# Substitutions in an antibody Fv against a Pseudomonas carrier domain

The target was a carrier domain-containing protein from Pseudomonas, possibly just one domain of it. Its site combined a hydrophobic helical patch, a neighbouring loop and a positively charged stretch near the C-terminus.

Target sequence: MNSAQVQEEVSLLWRKVLPEGEFDQYSDFISAGGNSLKVISLFVQIMKKFNVKLEIKNFARLNTINNQADFISNEIRRRNA

Starting heavy and light variable domains: VH: QVQLQESGAEVMKPGASVKISCKATGYNILDYWIEWMKQRPGGGLEYIGEIDYPFGLAYYNEKFKGKATFTADTSSNTAYMQLSSLTSEDSAVYYCAREESDDEYWGQGTTLTVSS VL: DIELTQSPATLSVTPGDSVSLSCRASQSVRRSLHWYQQKSHEPPRLLIKYASELQSGIPSRFSGSGSGTDFTLSINSVETEDFGMYFCGQRDPFHLTFGGGTKLEIK

The two are predicted to dock like this:
């Protein structure tokens, strides 16, 4: 799965968690209508979808679709490189 | 500096329960997954399971379901693993560990002896 | 379940020798294979992640190679502090499976 495919899948998860939100790949999750409970829900779904491990403190640097997709892509690459 | 300090050695009778502690210093146990491993003399390491308290997720190796239970006391920054219905097969060294992206931190190990 | 088979079980060497330790997986784990060192009365210590990524603070005489089912840990010019147990481990990312270990001992 390449970086663009990961971005698209992460964007779909954001839509599930923020169905009324307006956002793009650079939007901050909290500014787009997120809160701490929705961050937990999003991260659990990311871990399940991509089989990657996250901690809640990762959110500080994984607050956008772009940053999340870059992290996920890197973890997938390390497993397959 | 990150440290994981486990409780001291335990000698137990078959059928009892024991609770092994893992006190974290240098970080908050709510920030990372905590893992538990078993090592018998002469044997390899076995994964028991892991837990992350903010996510409310615990994964147990199927072999240890019903045997091991993970809990924590956030006020003392201490994770616990309880082992129930002890048998001689539970005699081992038990480790707690914390994984982060490119590092792992391990406790010093707790020796459990179950003697009949 | 994935099984990891390490060989040899014991490797006796003189300091200065170069050695290779083998780990074979029962099915492909791609590059999700990691190496640990354990000295007497100590917990395991991570040496290498993802087959070949040397961890911070680990001497450059350690290296790893392989992918799929066959993996090698190499130690170029063994030093006296290197003697002990070596384990390979597979992580997916919520479940560790360990090999049985290789004991590296002084000849």
């Amino acid at each position: 799965m390449n970086s663009a495919q990961v971005q698209e899948e992460v964007s779909l998860l954001w839509r599930k968690v923020l169905p009324e939100g307006e956002f793009d790949q650079y939007s901050d999750f909290i500014s787009a209508g997120g809160n701490s409970l929705k961050v937990i829900s999003l991260f659990v779904q990311i871990m399940k979808k991509f089989n990657v491990k996250l901690e809640i403190k990762n959110f500080a640097r994984l607050n956008t679709i772009n940053n999340q997709a870059d992290f996920i892509s890197n973890e997938i690459r390390r497993r397959n490189a | 500096q990150v440290q994981l300090q486990e409780s001291g050695a335990e000698v137990m009778k078959p059928g009892a329960s024991v609770k092994i502690s893992c006190k974290a210093t240098g970080y908050n146990i709510l920030d990372y997954w905590i893992e538990w491993m078993k090592q018998r003399p002469g044997g390899g390491l076995e994964y028991i399971g892991e837990i992350d308290y903010p996510f409310g997720l615990a994964y147990y190796n199927e072999k240890f379901k019903g045997k091991a239970t993970f809990t924590a006391d956030t006020s003392s920054n201490t994770a616990y693993m309880q082992l129930s219905s002890l048998t001689s097969e539970d005699s081992a060294v038990y480790y707690c560990a914390r994984e982060e992206s490119d590092d792992e931190y391990w406790g010093q190990g707790t020796t459990l002896t179950v003697s009949s | 379940d994935i099984e990891l088979t390490q060989s040899p079980a014991t490797l006796s060497v003189t300091p200065g020798d170069s050695v290779s330790l083998s780990c074979r997986a029962s099915q492909s784990v791609r590059r999700s294979l990691h190496w640990y060192q354990q000295k007497s009365h100590e917990p395991p210590r991570l040496l290498i992640k993802y087959a070949s990524e040397l961890q911070s603070g680990i001497p450059s005489r350690f290296s790893g190679s392989g992918s799929g089912t066959d993996f090698t840990l190499s130690i170029n010019s063994v030093e006296t502090e290197d003697f002990g147990m070596y384990f390979c481990g597979q992580r997916d990312p919520f479940h560790l499976t360990f090999g049985g270990g290789t004991k590296l001992e002084i000849k």

All structures and outcomes here were computed rather than measured, so real binding may differ. Numbering runs sequentially along each chain, not by an antibody scheme. Binder residues are labelled heavy or light, and all others belong to the target.

In the starting model, heavy Phe55 lay on the hydrophobic patch, heavy-chain glutamates paired with Lys53, and the light chain met the stretch from Arg78 to Ala81. Each candidate was built on the working design, the best found up to that point.

## Candidate 1

With isoleucine in place of heavy Pro54 and aspartate in place of heavy Glu104, predicted affinity improved over the starting design. The proline in CDR-H2 had touched Ile56, whereas isoleucine also reached Ile40, plausibly covering more hydrophobic surface. Heavy position 104 made no lasting contact either way. The gain came despite lost salt bridges from heavy Glu99 to Lys53 and heavy Asp102 to Arg78. Both substitutions entered the working design.

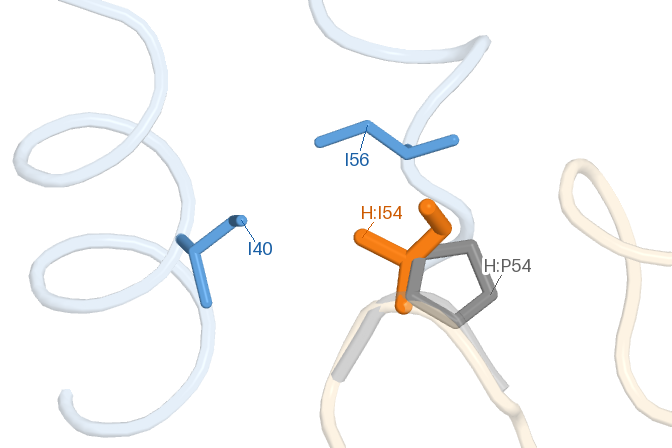
Isoleucine in place of heavy Pro54 beside Ile40 and Ile56, with the old side chain gray, the new one orange and target residues blue. Throughout, dashed lines are the polar contacts of just the one model drawn; only those that persist from model to model count as bonds in the text.

## Candidate 2

Against the working design, the variant with alanine in place of heavy Glu50 and tyrosine in place of light Arg30 lost heavily on predicted affinity. The glutamate had formed a salt bridge with Lys53, and the arginine had hydrogen-bonded to Asn80. No reliable pose emerged, but alanine could not have replaced the lost negative charge.

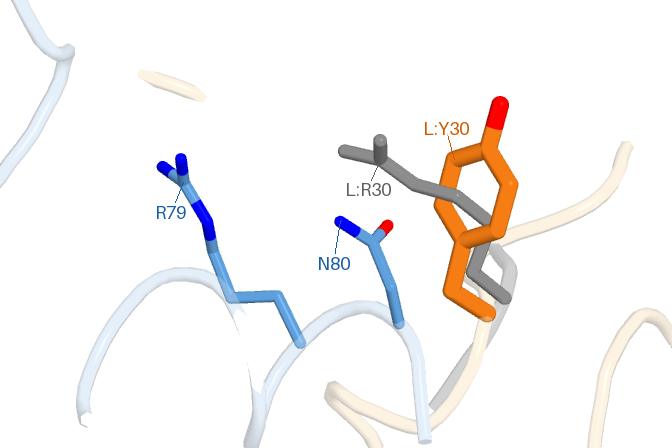
Tyrosine in place of light Arg30, laid onto the earlier pose near Arg79 and Asn80.

## Candidate 3

Per the model, binding after putting leucine in place of both heavy Phe55 and light Ser32 moved sharply downward. The phenylalanine had nestled among Ile40, Phe43, Val44, Met47 and Leu54 to Ile56, while the serine only grazed Arg79. The variant could not be placed confidently. Leucine may have filled the patch less well than a broad ring, crowded the light-chain contact, or both.

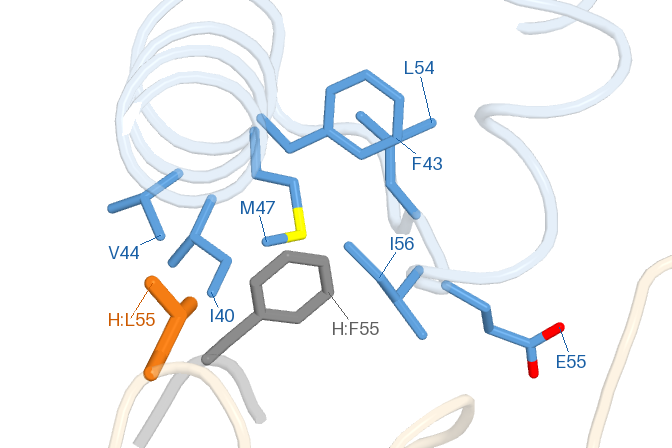
Leucine in place of heavy Phe55, laid onto the earlier pose among Ile40, Phe43, Val44, Met47 and Ile56.

## Candidate 4

With leucine in place of heavy Ile54 and asparagine in place of light Arg31, the binder was predicted to bind far less tightly. Leucine still met Ile40 and Ile56. The clearer change lay in CDR-L1, where the arginine had hydrogen-bonded to the backbones of Arg79 and Ala81 but asparagine merely brushed Arg78. Light Tyr50 also left Arg79, suggesting that this edge had loosened.

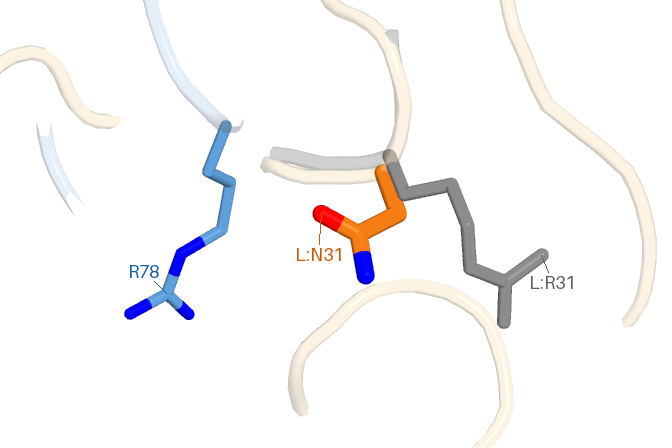
Asparagine in place of light Arg31 near Arg78, with the old binder laid onto the new pose.

## Candidate 5

With lysine in place of heavy Glu50 and tryptophan in place of heavy Leu57, the modelled grip was much looser than before. There was no dependable pose to inspect. Lysine would have set a positive charge against Lys53, turning attraction into likely repulsion, and tryptophan added bulk where leucine had only skimmed Val44 and Met47.

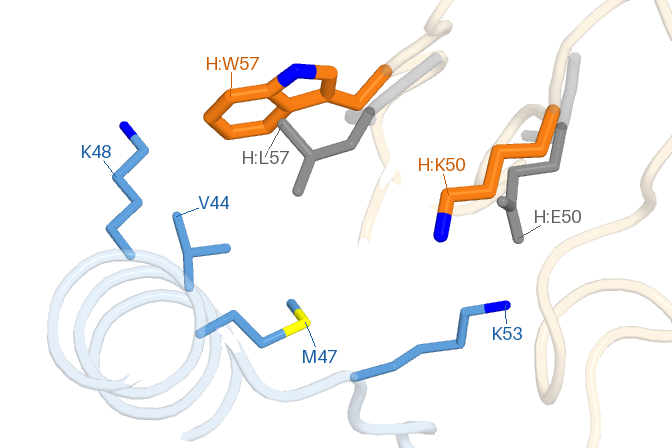
Tryptophan in place of heavy Leu57 and lysine in place of heavy Glu50, laid onto the earlier pose near Val44, Met47, Lys48 and Lys53.

## Candidate 6

In CDR-H2, tryptophan in place of heavy Ile54 and tyrosine in place of heavy Leu57 greatly weakened predicted binding. Tryptophan kept the contacts with Ile40 and Ile56, and tyrosine settled against Val44, Met47 and Lys48. Heavy Phe55, however, lost Val44. The large flanking rings may have unseated it, a reminder that added contact need not mean a better fit.

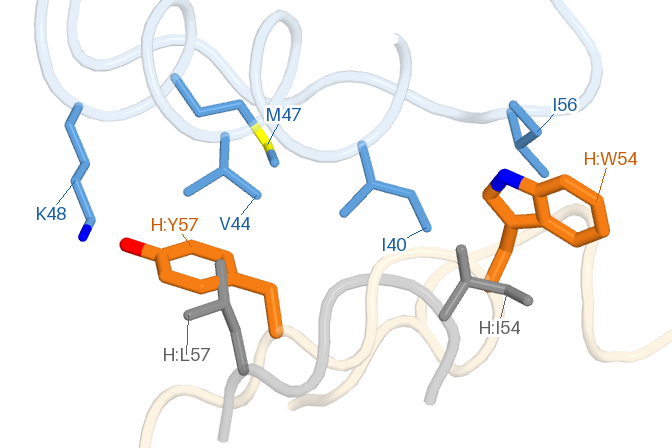
Tryptophan in place of heavy Ile54 and tyrosine in place of heavy Leu57, with Ile40, Val44, Met47, Lys48 and Ile56.

## Candidate 7

Given aspartate in place of heavy Glu100 and glycine in place of light Arg30, computed affinity improved over the working design. The shorter acid in CDR-H3 remained near the like-charged Glu55 but gained a salt bridge with Lys57. Glycine gave up the hydrogen bond to Asn80, and the backbone of light Arg31 switched partners from Arg79 to Arg78. The new salt bridge or the removal of positive charge near those arginines could have helped. Both substitutions were carried forward.

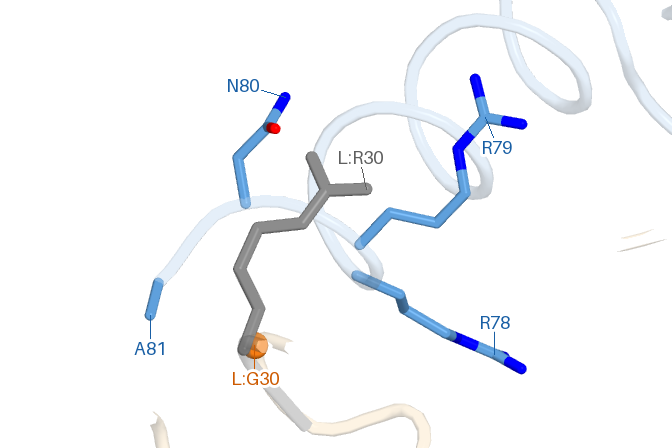
Glycine in place of light Arg30 beside Arg78, Arg79, Asn80 and Ala81, with the old binder laid onto the new pose.

## Candidate 8

Against the working design, the variant with proline in place of heavy Leu57 and lysine in place of light Tyr50 fell far behind on predicted affinity. Proline lost the leucine's contact with Val44. In CDR-L2, a ring that had rested on Arg78 became a positive charge beside it. Lost packing and repulsion probably both contributed.

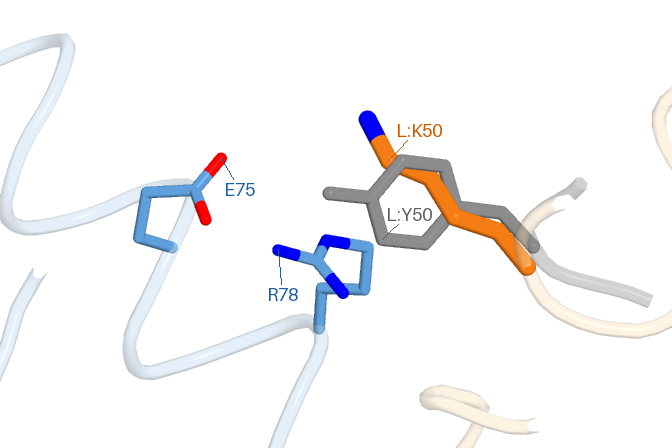
Lysine in place of light Tyr50, near Glu75 and Arg78.

## Candidate 9

Modelled binding after putting leucine in place of both heavy Ile54 and light Ser32 dropped steeply. Heavy Leu54 touched Ile56 instead of Ile40, and heavy Phe55 lost Leu54 and Glu55 of the target. Light Leu32 pressed on Arg79, which serine had scarcely reached. Either substitution may have shifted the fit, and the contacts did not settle which.

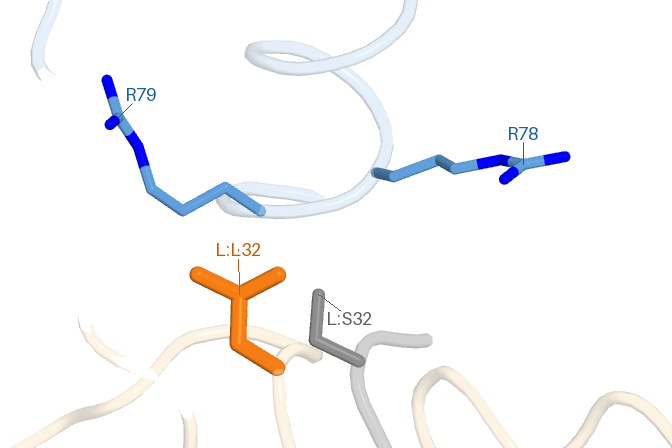
Leucine in place of light Ser32, beside Arg78 and Arg79.

## Candidate 10

With glycine in place of heavy Asp100 and leucine in place of light Ser32, the binder was expected to hold the target much less tightly. No trustworthy pose was found, though glycine necessarily forfeited the salt bridge with Lys57. Light Leu32 had now accompanied large predicted losses with three different partners, suggesting, without proving, that the position had little room.

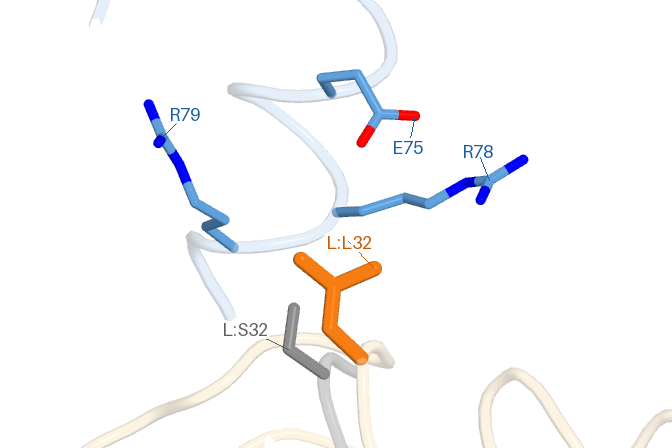
Leucine in place of light Ser32, laid onto the earlier pose near Glu75, Arg78 and Arg79.

## Candidate 11

With methionine in place of heavy Ser101 and glutamate in place of light Val29, the predicted grip was far looser. The serine had hydrogen-bonded to Glu55 through both backbone and side chain, and methionine had no hydroxyl to offer. The valine had hardly touched Arg78 and Arg79, so it may have mainly supported its own loop. The pose was too uncertain to test either idea.

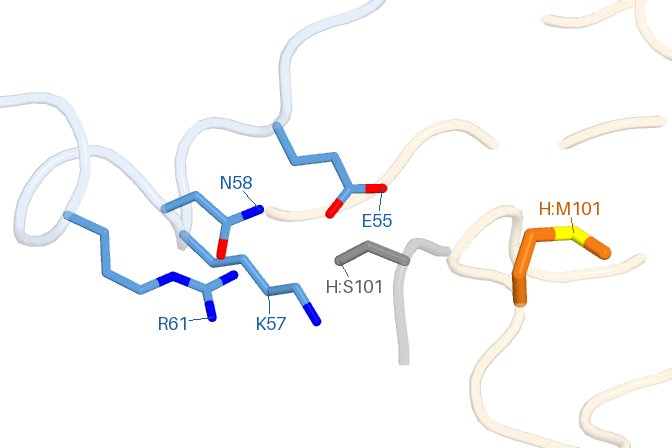
Methionine in place of heavy Ser101, laid onto the earlier pose near Glu55, Lys57, Asn58 and Arg61.

## Candidate 12

In the heavy chain, alanine in place of Ile54 and serine in place of Glu99 markedly weakened computed binding. Alanine touched Ile56 but not Ile40, and serine lost the glutamate's faint contact with Lys53. Heavy Asp100 also lost its salt bridge with Lys57, and heavy Ser101 its hydrogen bonds to Glu55. Heavy Glu99 may have helped position CDR-H3 despite making little contact itself.

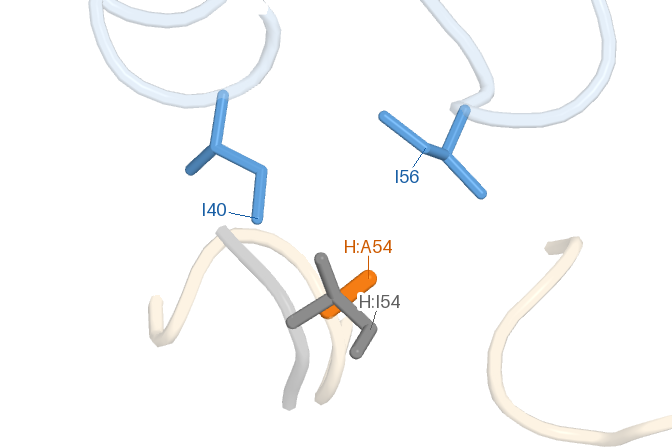
Alanine in place of heavy Ile54, beside Ile40 and Ile56.

## Candidate 13

Given asparagine in place of heavy Asp31 and histidine in place of heavy Ser101, predicted affinity diminished greatly. The aspartate in CDR-H1 had been only a marginal neighbour of Ile56. Without a credible pose the cause stayed open, but histidine, like methionine, may have been too large for the serine's place against Glu55.

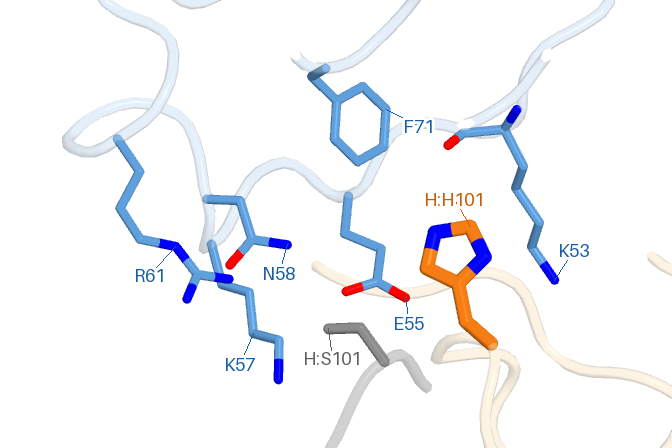
Histidine in place of heavy Ser101, laid onto the earlier pose near Lys53, Glu55, Lys57 and Asn58.

## Candidate 14

Against the working design, the variant with lysine in place of heavy Phe55 and methionine in place of heavy Ser101 lost by a wide margin on modelled affinity. It too lacked a convincing pose. Lysine would have brought a charge into the hydrophobic patch, where burial is costly, while methionine again removed the hydroxyl that had bonded to Glu55.

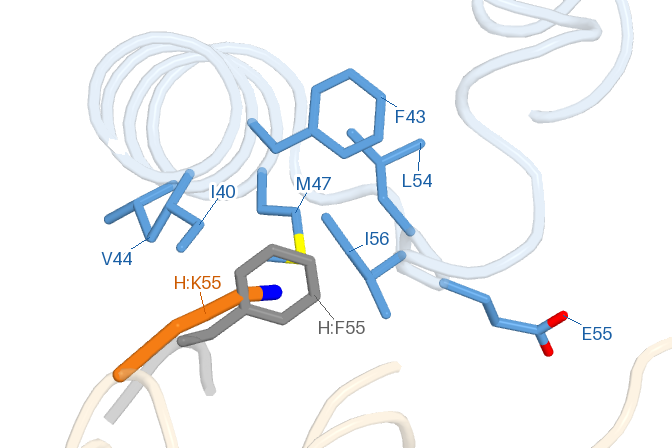
Lysine in place of heavy Phe55, laid onto the earlier pose among Ile40, Phe43, Val44, Met47 and Ile56.

## Candidate 15

Per the model, binding after putting serine in place of heavy Asp52 and leucine in place of light Arg31 moved upward. Neither residue at heavy position 52 made steady contact with the target. Light Leu31 kept the backbone hydrogen bond with Arg78, shed the arginine's like-charge clash with it, and packed against Ala81. Asparagine had also removed that charge but lost the backbone bonding, so charge was probably only part of the explanation. Both substitutions joined the working design.

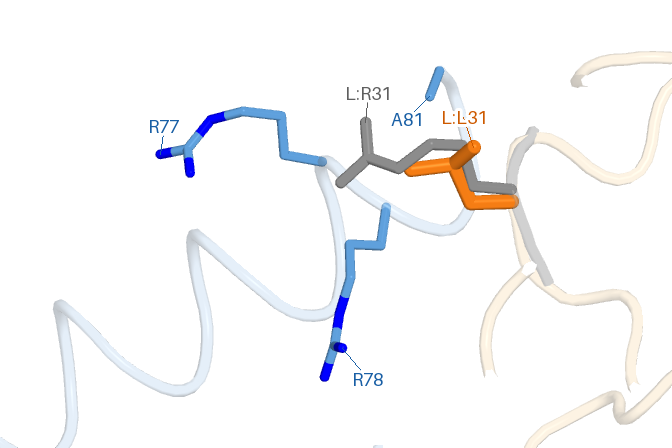
Leucine in place of light Arg31, with Arg77, Arg78 and Ala81.

## Candidate 16

With phenylalanine in place of both heavy Ile54 and light Gly30, the binder was predicted to bind much less tightly. Heavy Phe54 reached Phe59 as well as Ile40 and Ile56, but heavy Phe55 lost Ile40 and Glu55. Light Phe30 lay against Arg79, Asn80 and Ala81 without the backbone hydrogen bond that glycine had by then formed with Arg79. Both rings seemed to add contact at the expense of existing interactions.

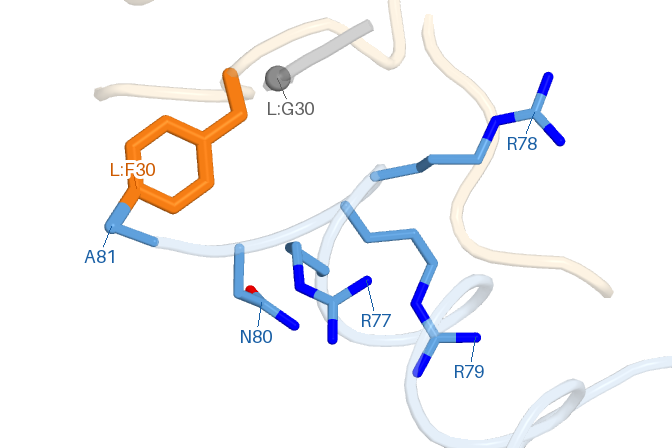
Phenylalanine in place of light Gly30, beside Arg77, Arg78, Arg79, Asn80 and Ala81.

## What the target wants from a binder

Candidate 15 was the best overall, with a confidently modelled interface and far better predicted binding than the start. It carried heavy Ser52, Ile54, Asp100 and Asp104, and light Gly30 and Leu31. Because substitutions came in pairs, none earned the credit alone.

Final sequences: VH: QVQLQESGAEVMKPGASVKISCKATGYNILDYWIEWMKQRPGGGLEYIGEISYIFGLAYYNEKFKGKATFTADTSSNTAYMQLSSLTSEDSAVYYCAREDSDDDYWGQGTTLTVSS VL: DIELTQSPATLSVTPGDSVSLSCRASQSVGLSLHWYQQKSHEPPRLLIKYASELQSGIPSRFSGSGSGTDFTLSINSVETEDFGMYFCGQRDPFHLTFGGGTKLEIK

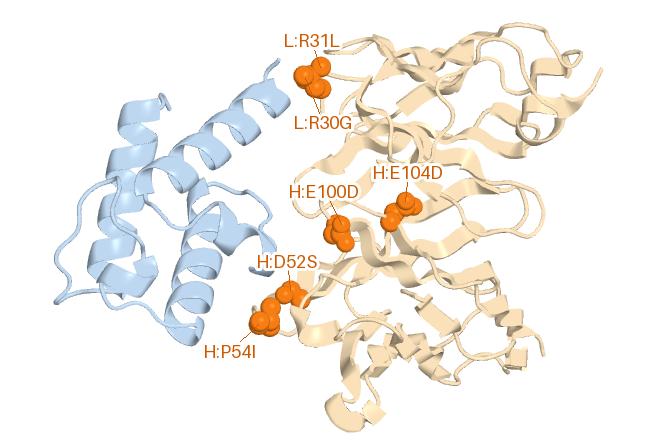
The final complex, with the target pale blue, the binder pale orange and side chains that differ from the start as orange spheres.

On the hydrophobic patch of Ile40, Phe43, Val44, Met47 and Ile56, the predictions favored phenylalanine at heavy 55, flanked by isoleucine at 54 and leucine at 57. Heavy Trp33 and light Phe94, never varied, covered Met47 and Lys53.

At the lysines they favored acids: heavy Glu35 and Glu50 for Lys53, and heavy Asp100 and Asp102 for Lys57. Small, polar heavy Ser101 suited Glu55. Along Arg78 to Ala81 they favored backbone hydrogen bonds from light Gly30 and Leu31, with light Tyr50 and Glu53 meeting Arg78.

The predictions argued against positive charge facing Lys53 or Arg78, any charge in the hydrophobic patch, large rings flanking heavy Phe55, and bulk at heavy 101 or light 30 and 32.